Design review of a nanobody against a putative pterin-4-alpha-carbinolamine dehydratase

The target was the putative pterin-4-alpha-carbinolamine dehydratase from Limnohabitans sp. 103DPR2.

Target sequence: MTLERLDPDQIEACMKNLHQWQHAVSESCITKEWRFANFKTAIAMLVKVSELAEQHNHHPEMVSAYTTVRIKLWTHDVQGLSTKDFELAQAIDNLVAQVF

Starting nanobody, numbered sequentially along the chain: EVQLVESGGGLVQPGGSLRLSCAASDYIKERQYMGWYRQAPGKGREFVAAIFRKGGTNYADSVKGRFTISRDNSKNTVYLQMNSLRAEDTAVYYCAALSTYTDFRFYWGQGTQVTVSS

Predicted complex (target, then binder):
């Protein structure tokens, strides 16, 4: 099944289903930042996100700065956003809500 | 899984009106997004209008002021009222919906033909 690039209104609809993700229009990506109680917790979150990324076969840009983690999602094949970005974003939100 | 069925297309003269309907197989009040798209022969599919769960609407510039999207939750149906139709509005019109909140799947209807011709 071929991935399709989402149009601006489709992106808006998908964004409304997420919690506090931001659409960086100029970069054609979505991003979110978390601050954790300590460094070990931040790293544990990254490790679990890496497992989700492997399960989804879709891999984010991840930045770790001490207790802060920032994640950026986009789809190279469509040079923008696809449903895979939002599926993984939702899985990450669910992971954080259930585990952290 | 949602099924979408469009109806209301037909032949109309320039300046005329049509109302398209999109009946959905599940509750449209829970959809974050219901939209209308159109495709003229030899062209790509283009956005026409959208309605969001909380009632916000958006329109392509080419149809603003002439087309109105609305919904009737009791009939589980989204409408596109098309007034002041022009030849360039001739296309197959498709309904689209964002699936439930648990996935990010867009569903498409089979389309209904609108032809504006004298």
């Amino acid at each position: 099944m071929t991935l399709e690039r989402l149009d601006p209104d489709q992106i808006e609809a998908c964004m409304k289903n997420l919690h506090q993700w931001q659409h960086a229009v100029s970069e054609s990506c979505i991003t979110k930042e978390w601050r954790f109680a300590n460094f070990k917790t931040a790293i544990a979150m990254l490790v679990k996100v890496s497992e989700l990324a492997e399960q989804h076969n879709h891999h984010p840009e991840m930045v770790s700065a001490y207790t802060t983690v920032r994640i950026k999602l986009w789809t190279h094949d469509v040079q923008g956003l696809s449903t895979k970005d939002f599926e993984l974003a939702q899985a990450i939100d669910n992971l954080v809500a259930q585990v952290f | 899984e949602v099924q979408l069925v469009e109806s209301g297309g037909g032949l109309v003269q320039p300046g005329g009106s049509l109302r398209l309907s999109c009946a959905a197989s599940d509750y449209i009040k829970e959809r974050q997004y219901m939209g209308w798209y159109r495709q003229a022969p030899g062209k790509g599919r283009e956005f026409v209008a959208a309605i969001f769960r909380k009632g916000g609407t958006n329109y392509a510039d080419s149809v603003k002021g002439r087309f109105t999207i609305s919904r009737d939750n009791s009939k589980n149906t989204v409408y596109l009222q098309m007034n002041s139709l022009r030849a360039e509005d001739t296309a197959v019109y498709y309904c689209a919906a964002l699936s439930t909140y648990t996935d990010f799947r867009f569903y498409w209807g089979q389309g209904t033909q609108v032809t504006v011709s004298s």

All structures and binding outcomes described here were predicted by computation, not measured in experiments.

Introduced into the starting binder, F52Y/F104L, in CDR2 and CDR3 respectively, lowered the predicted affinity. Neither this design nor the starting one could be placed reliably on the target, so contacts could not explain the difference. The starting sequence remained the working design.

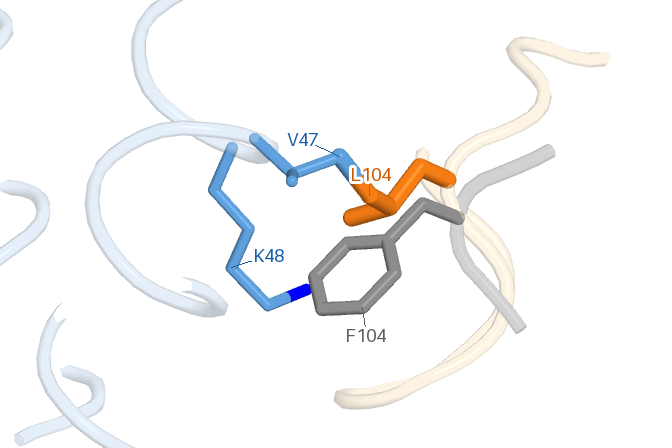
F104L near target V47 and K48, with the old binder laid onto the new pose, the old side chain in gray, the new one in orange and target residues in blue. Dashes in these pictures mark polar contacts in a single prediction; some don't hold up in repeat predictions, and the text doesn't count them.

The G56R mutation in CDR2 seemed to help predicted binding. The binder now took up a defined position, with R56 forming a salt bridge to target E12. A long, positive side chain could reach this acidic helix residue where glycine offered nothing, which probably helped anchor the loop. G56R entered the working design.

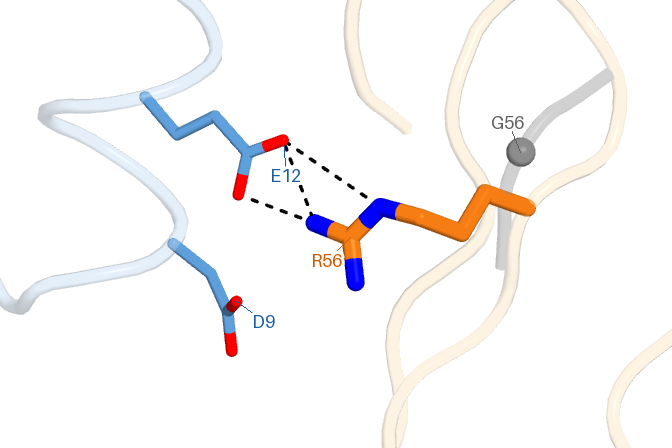
G56R with target D9 and E12.

Against the target, the F52V variant was predicted to perform far worse than the working design. In CDR2, F52 had rested against target D9, E12 and A13, and with valine the binder's placement became uncertain. The short, branched side chain probably could not cover the stretch of helix spanned by the ring. F52 stayed.

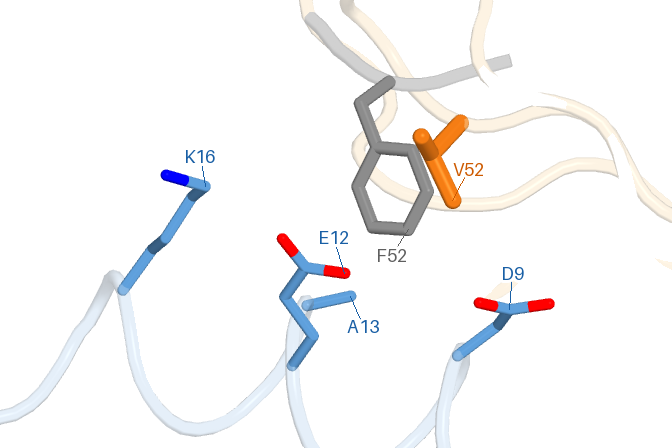
F52V with target D9, E12, A13 and K16.

With T100S/D103G in place in CDR3, modelled binding rose. Position 100 made no consistent contact before or after, but G103 gained a backbone hydrogen bond to target N17, where D103 had lacked a stable partner. Glycine's flexibility may have let the main chain turn toward N17, although the two mutations were not tested separately. Both were carried forward.

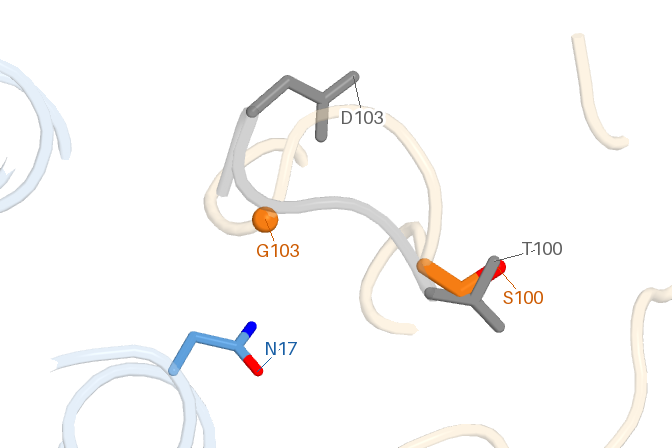
T100S/D103G with target N17, the old binder superimposed on the new pose.

When F52D/F106W was made, predicted recognition of the target deteriorated sharply. F52 had covered target D9, E12 and A13, while F106 in CDR3 had lain against target L6, Q10, C14 and T83. The variant had no dependable binding position. Aspartate may have been repelled by the two acidic residues, and tryptophan may have crowded its site. Neither was kept.

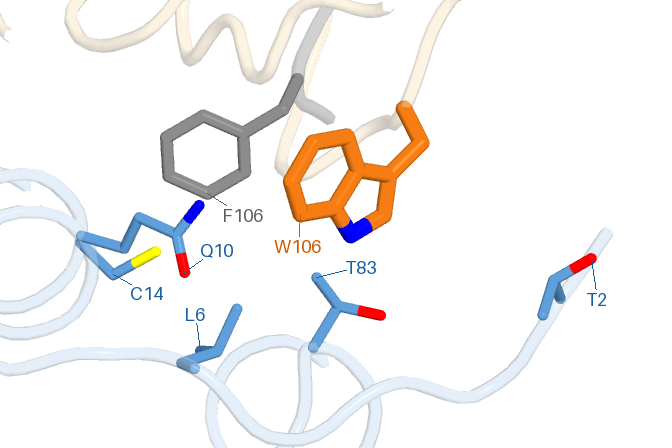
F106W with target T2, L6, Q10, C14 and T83.

Once in the binder, M34T/S99Y improved the computed affinity. Position 34 in CDR1 had no lasting target contact as either residue. In CDR3, Y99 made a backbone hydrogen bond to target N17 that S99 had lacked, while binder F106 lost contact with target L6. Because the new bond used the backbone, a change in loop shape was a plausible explanation, and either mutation could have contributed. Both joined the working design.

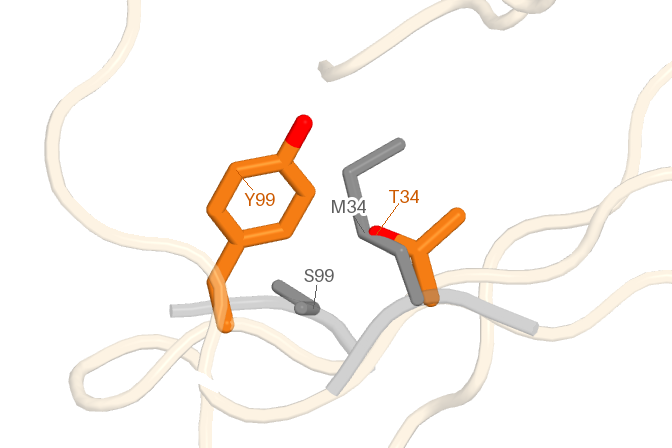
M34T/S99Y, with no target residue near enough to be drawn.

The Y33W mutation in CDR1 appeared to help in the predictions. W33 lay against target D9, Q10 and A13, just as tyrosine had. Elsewhere, binder Q32 lost contact with target A13, binder F52 lost contact with target D9, and binder Y37 lost its hydrogen bond to target Q10. The broader ring may have covered the helix more fully, but the contacts alone did not explain the gain. W33 was retained.

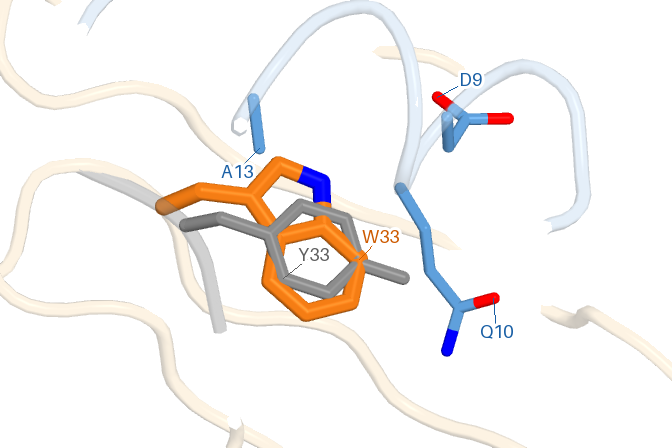
Y33W with target D9, Q10 and A13.

The F104Y variant was predicted to fare much worse against the target than the working design. In CDR3, both rings sat among target C14, N17, L18, F86, E87 and Q90, and tyrosine added a hydrogen bond to Q90. However, target N17 lost its hydrogen bonds to binder Q32 and the G103 backbone. Accommodating the hydroxyl may have shifted the loops at a cost greater than the new bond repaid. F104 stayed.

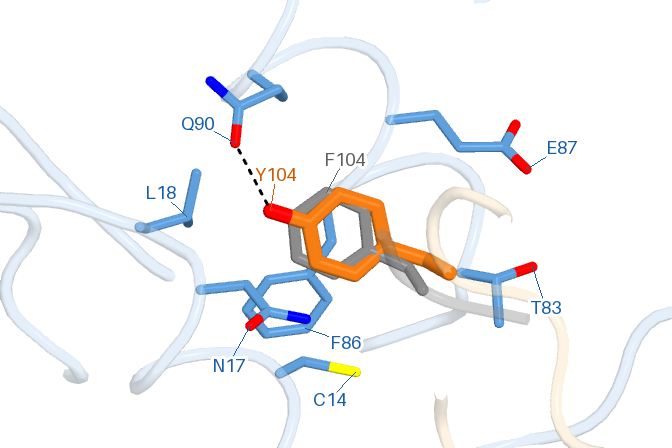
F104Y with target C14, N17, L18, T83, F86, E87 and Q90.

With F52V/L98V in place, predicted binding fell steeply. F52 had been touching target E12, A13 and K16, and L98 in CDR3 had met target A13 and C14. Shortening both left no reliable pose, probably through lost nonpolar contact along the helix. F52V alone had already been damaging, so the part played by L98V was unclear. The pair was dropped.

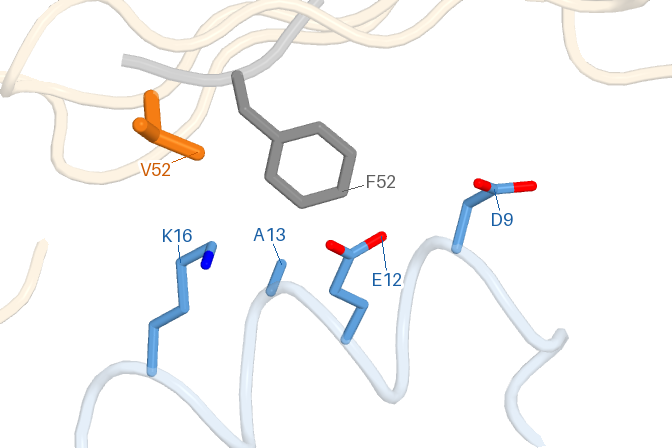
The F52V mutation of this pair, with target D9, E12, A13 and K16.

After Y99R/S100A was made in CDR3, modelled recognition of the target improved. R99 kept the backbone hydrogen bond to target N17, and A100, like serine, only grazed that residue. The new contact came next door, where binder Y101 gained a backbone hydrogen bond to N17. This suggested that the pair acted through loop conformation. Both mutations entered the working design.

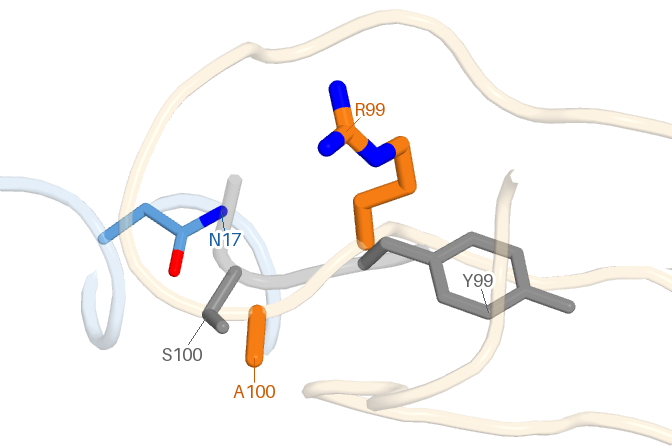
Y99R/S100A with target N17.

Introduced into CDR2, N58F severely compromised the expected affinity. N58 had formed a hydrogen bond to target D9, and the variant could not be positioned with confidence. Phenylalanine could not supply that bond and probably put a bulky nonpolar ring beside a charged group. N58 was kept.

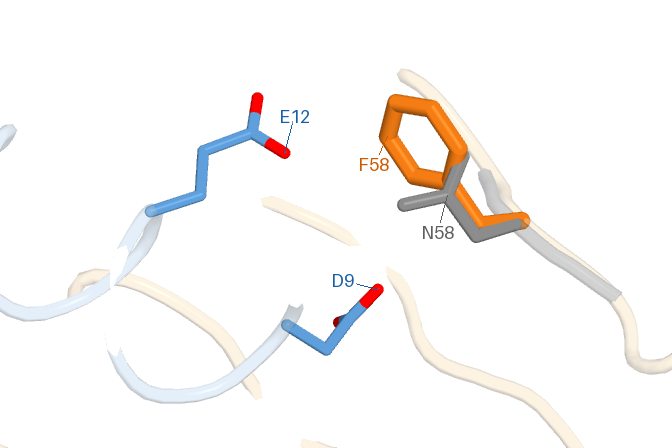
N58F with target D9 and E12, the variant laid onto the earlier design's pose.

The Y101L/F104L change in CDR3 seemed to hurt predicted binding badly. L101 lost the backbone hydrogen bond to target N17. L104 still touched target C14, F86 and E87 and gained a backbone hydrogen bond to E87, but no longer reached N17, L18 or Q90. Binder W33 lost its hydrogen bond and packing with target D9, and binder Q32 parted from target K16. Binder N58 gained a hydrogen bond to target E12, while binder R56 came close to the like charge of target K16. Such scattered changes suggested that the whole interface had shifted. Neither mutation was carried forward.

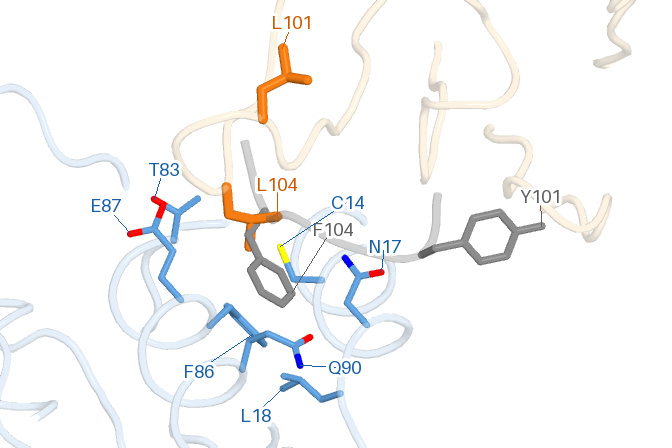
Y101L/F104L with target C14, N17, L18, T83, F86, E87 and Q90.

Against the target, the R99T/F106Y variant performed far worse than the working design in the predictions. R99 had made a backbone hydrogen bond to target N17, and F106 had been in contact with target L6, Q10, C14 and T83. No trustworthy placement remained. Branched threonine may have altered the CDR3 backbone, or the tyrosine hydroxyl may have fitted poorly, and the two effects could not be separated. The working design was unchanged.

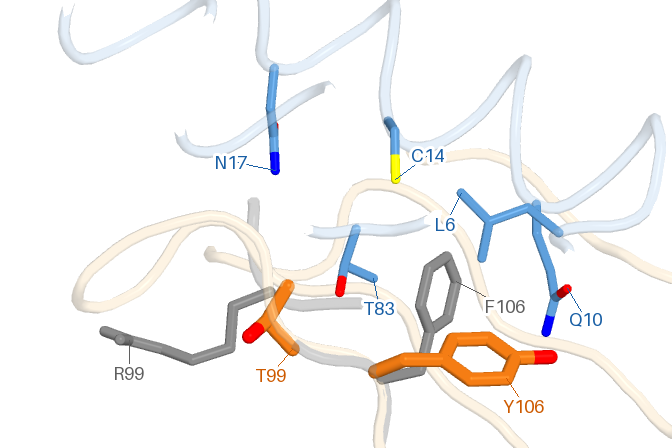
R99T/F106Y with target L6, Q10, C14, N17 and T83, the variant superimposed on the earlier design's pose.

With F104W in place, computed binding fell. Tryptophan met the same target residues as phenylalanine, namely C14, N17, L18, F86, E87 and Q90, so the contacts gave no clear reason. The larger ring may simply have fitted the site less comfortably. Phenylalanine was retained.

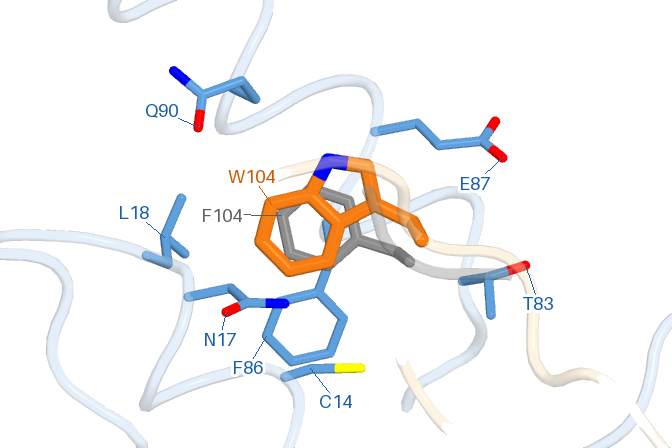
F104W with target C14, N17, L18, T83, F86, E87 and Q90.

When F104K was made, predicted recognition deteriorated greatly. Phenylalanine had bridged the target helices carrying C14 and F86, whereas the lysine variant had no well-defined position. Although target E87 offered a possible charge partner, a flexible, charged chain was probably a poor substitute for a ring against C14, L18 and F86. The mutation was discarded.

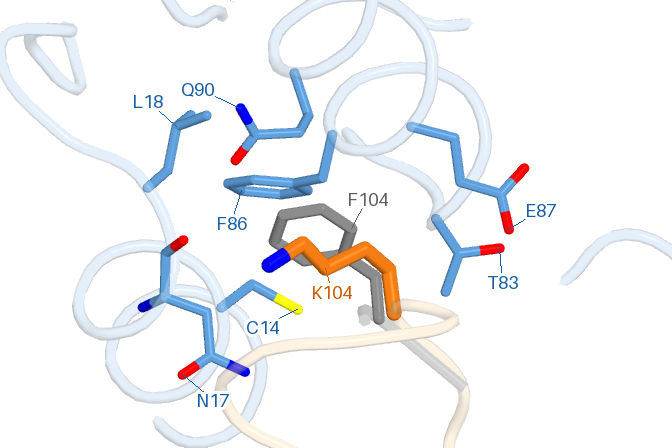
F104K with target C14, N17, L18, T83, F86, E87 and Q90, the variant laid onto the earlier design's pose.

Brought into CDR3, L98K/Y101I gave a much weaker modelled affinity. K98 kept leucine's contact with target C14 but lost A13. The backbone hydrogen bonds from binder positions 99, 101 and 103 to target N17 all disappeared, and binder F104 lost contact with target L18. A new hydrogen bond from binder N58 to target E12 evidently did not compensate. Either the charge at 98 or the branching at 101 could have disturbed the loop, and neither was kept.

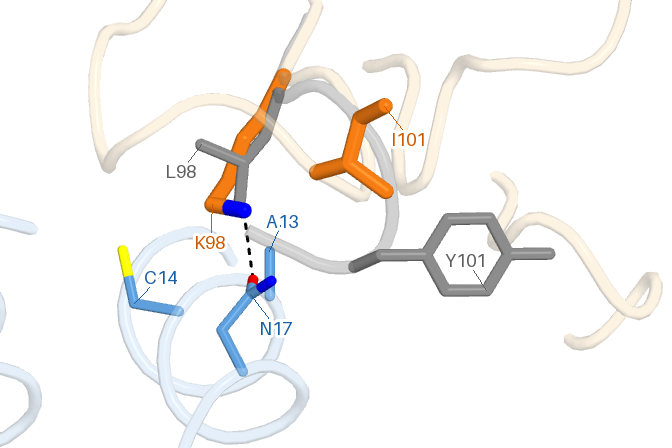
L98K/Y101I with target A13, C14 and N17.

The best design overall was the one reached with Y99R/S100A. It differed from the start by Y33W/M34T/G56R/S99R/T100A/D103G and was predicted to bind far better, with a confidently modelled interface.

Final sequence: EVQLVESGGGLVQPGGSLRLSCAASDYIKERQWTGWYRQAPGKGREFVAAIFRKGRTNYADSVKGRFTISRDNSKNTVYLQMNSLRAEDTAVYYCAALRAYTGFRFYWGQGTQVTVSS

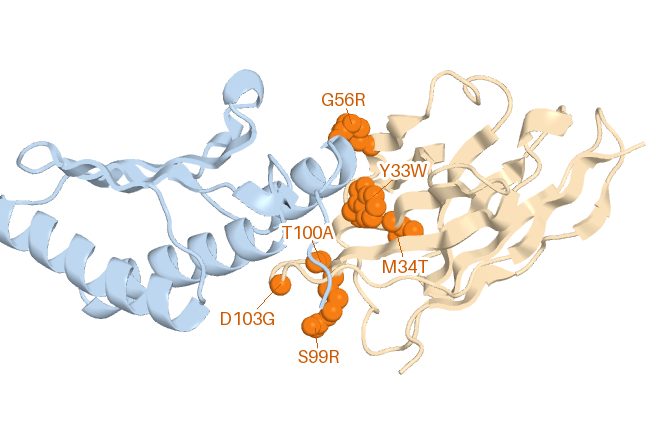
The whole final complex, with the target in pale blue, the binder in pale orange and side chains that differ from the start as orange spheres.

The predictions favored a binder that covered the target helix from D9 to N17 with nonpolar side chains and gave its acidic residues polar partners. On the binder, that meant tryptophan at 33, phenylalanine at 52 and leucine at 98 around target A13, a positive R56 for target E12, and hydrogen bonds from N58 and W33 to target D9. Framework residues Y37 and F47, never varied, extended this surface to target D7 and D9 respectively.

They also favored a CDR3 shaped to offer backbone hydrogen bonds from 99, 101 and 103 to target N17, supported by Q32 in CDR1. The best combination was R99, A100, Y101 and G103, although these positions were only ever changed in paired mutations. Plain phenyl rings were preferred at binder 104, against target C14, L18 and F86, and at binder 106, against target L6, Q10, C14 and T83. The evidence was firmest at 104, where tyrosine, tryptophan and lysine each lowered predicted binding on their own.

The changes to avoid, by these predictions, were shrinking F52 to valine, replacing N58 with a nonpolar ring, and adding a hydroxyl, bulk or charge at 104. Paired mutations argued less directly against an acid at 52, a charge at 98, aliphatic residues at 101 and larger aromatics at 106. An extra hydrogen bond elsewhere was not favored when it came with the loss of those to target N17.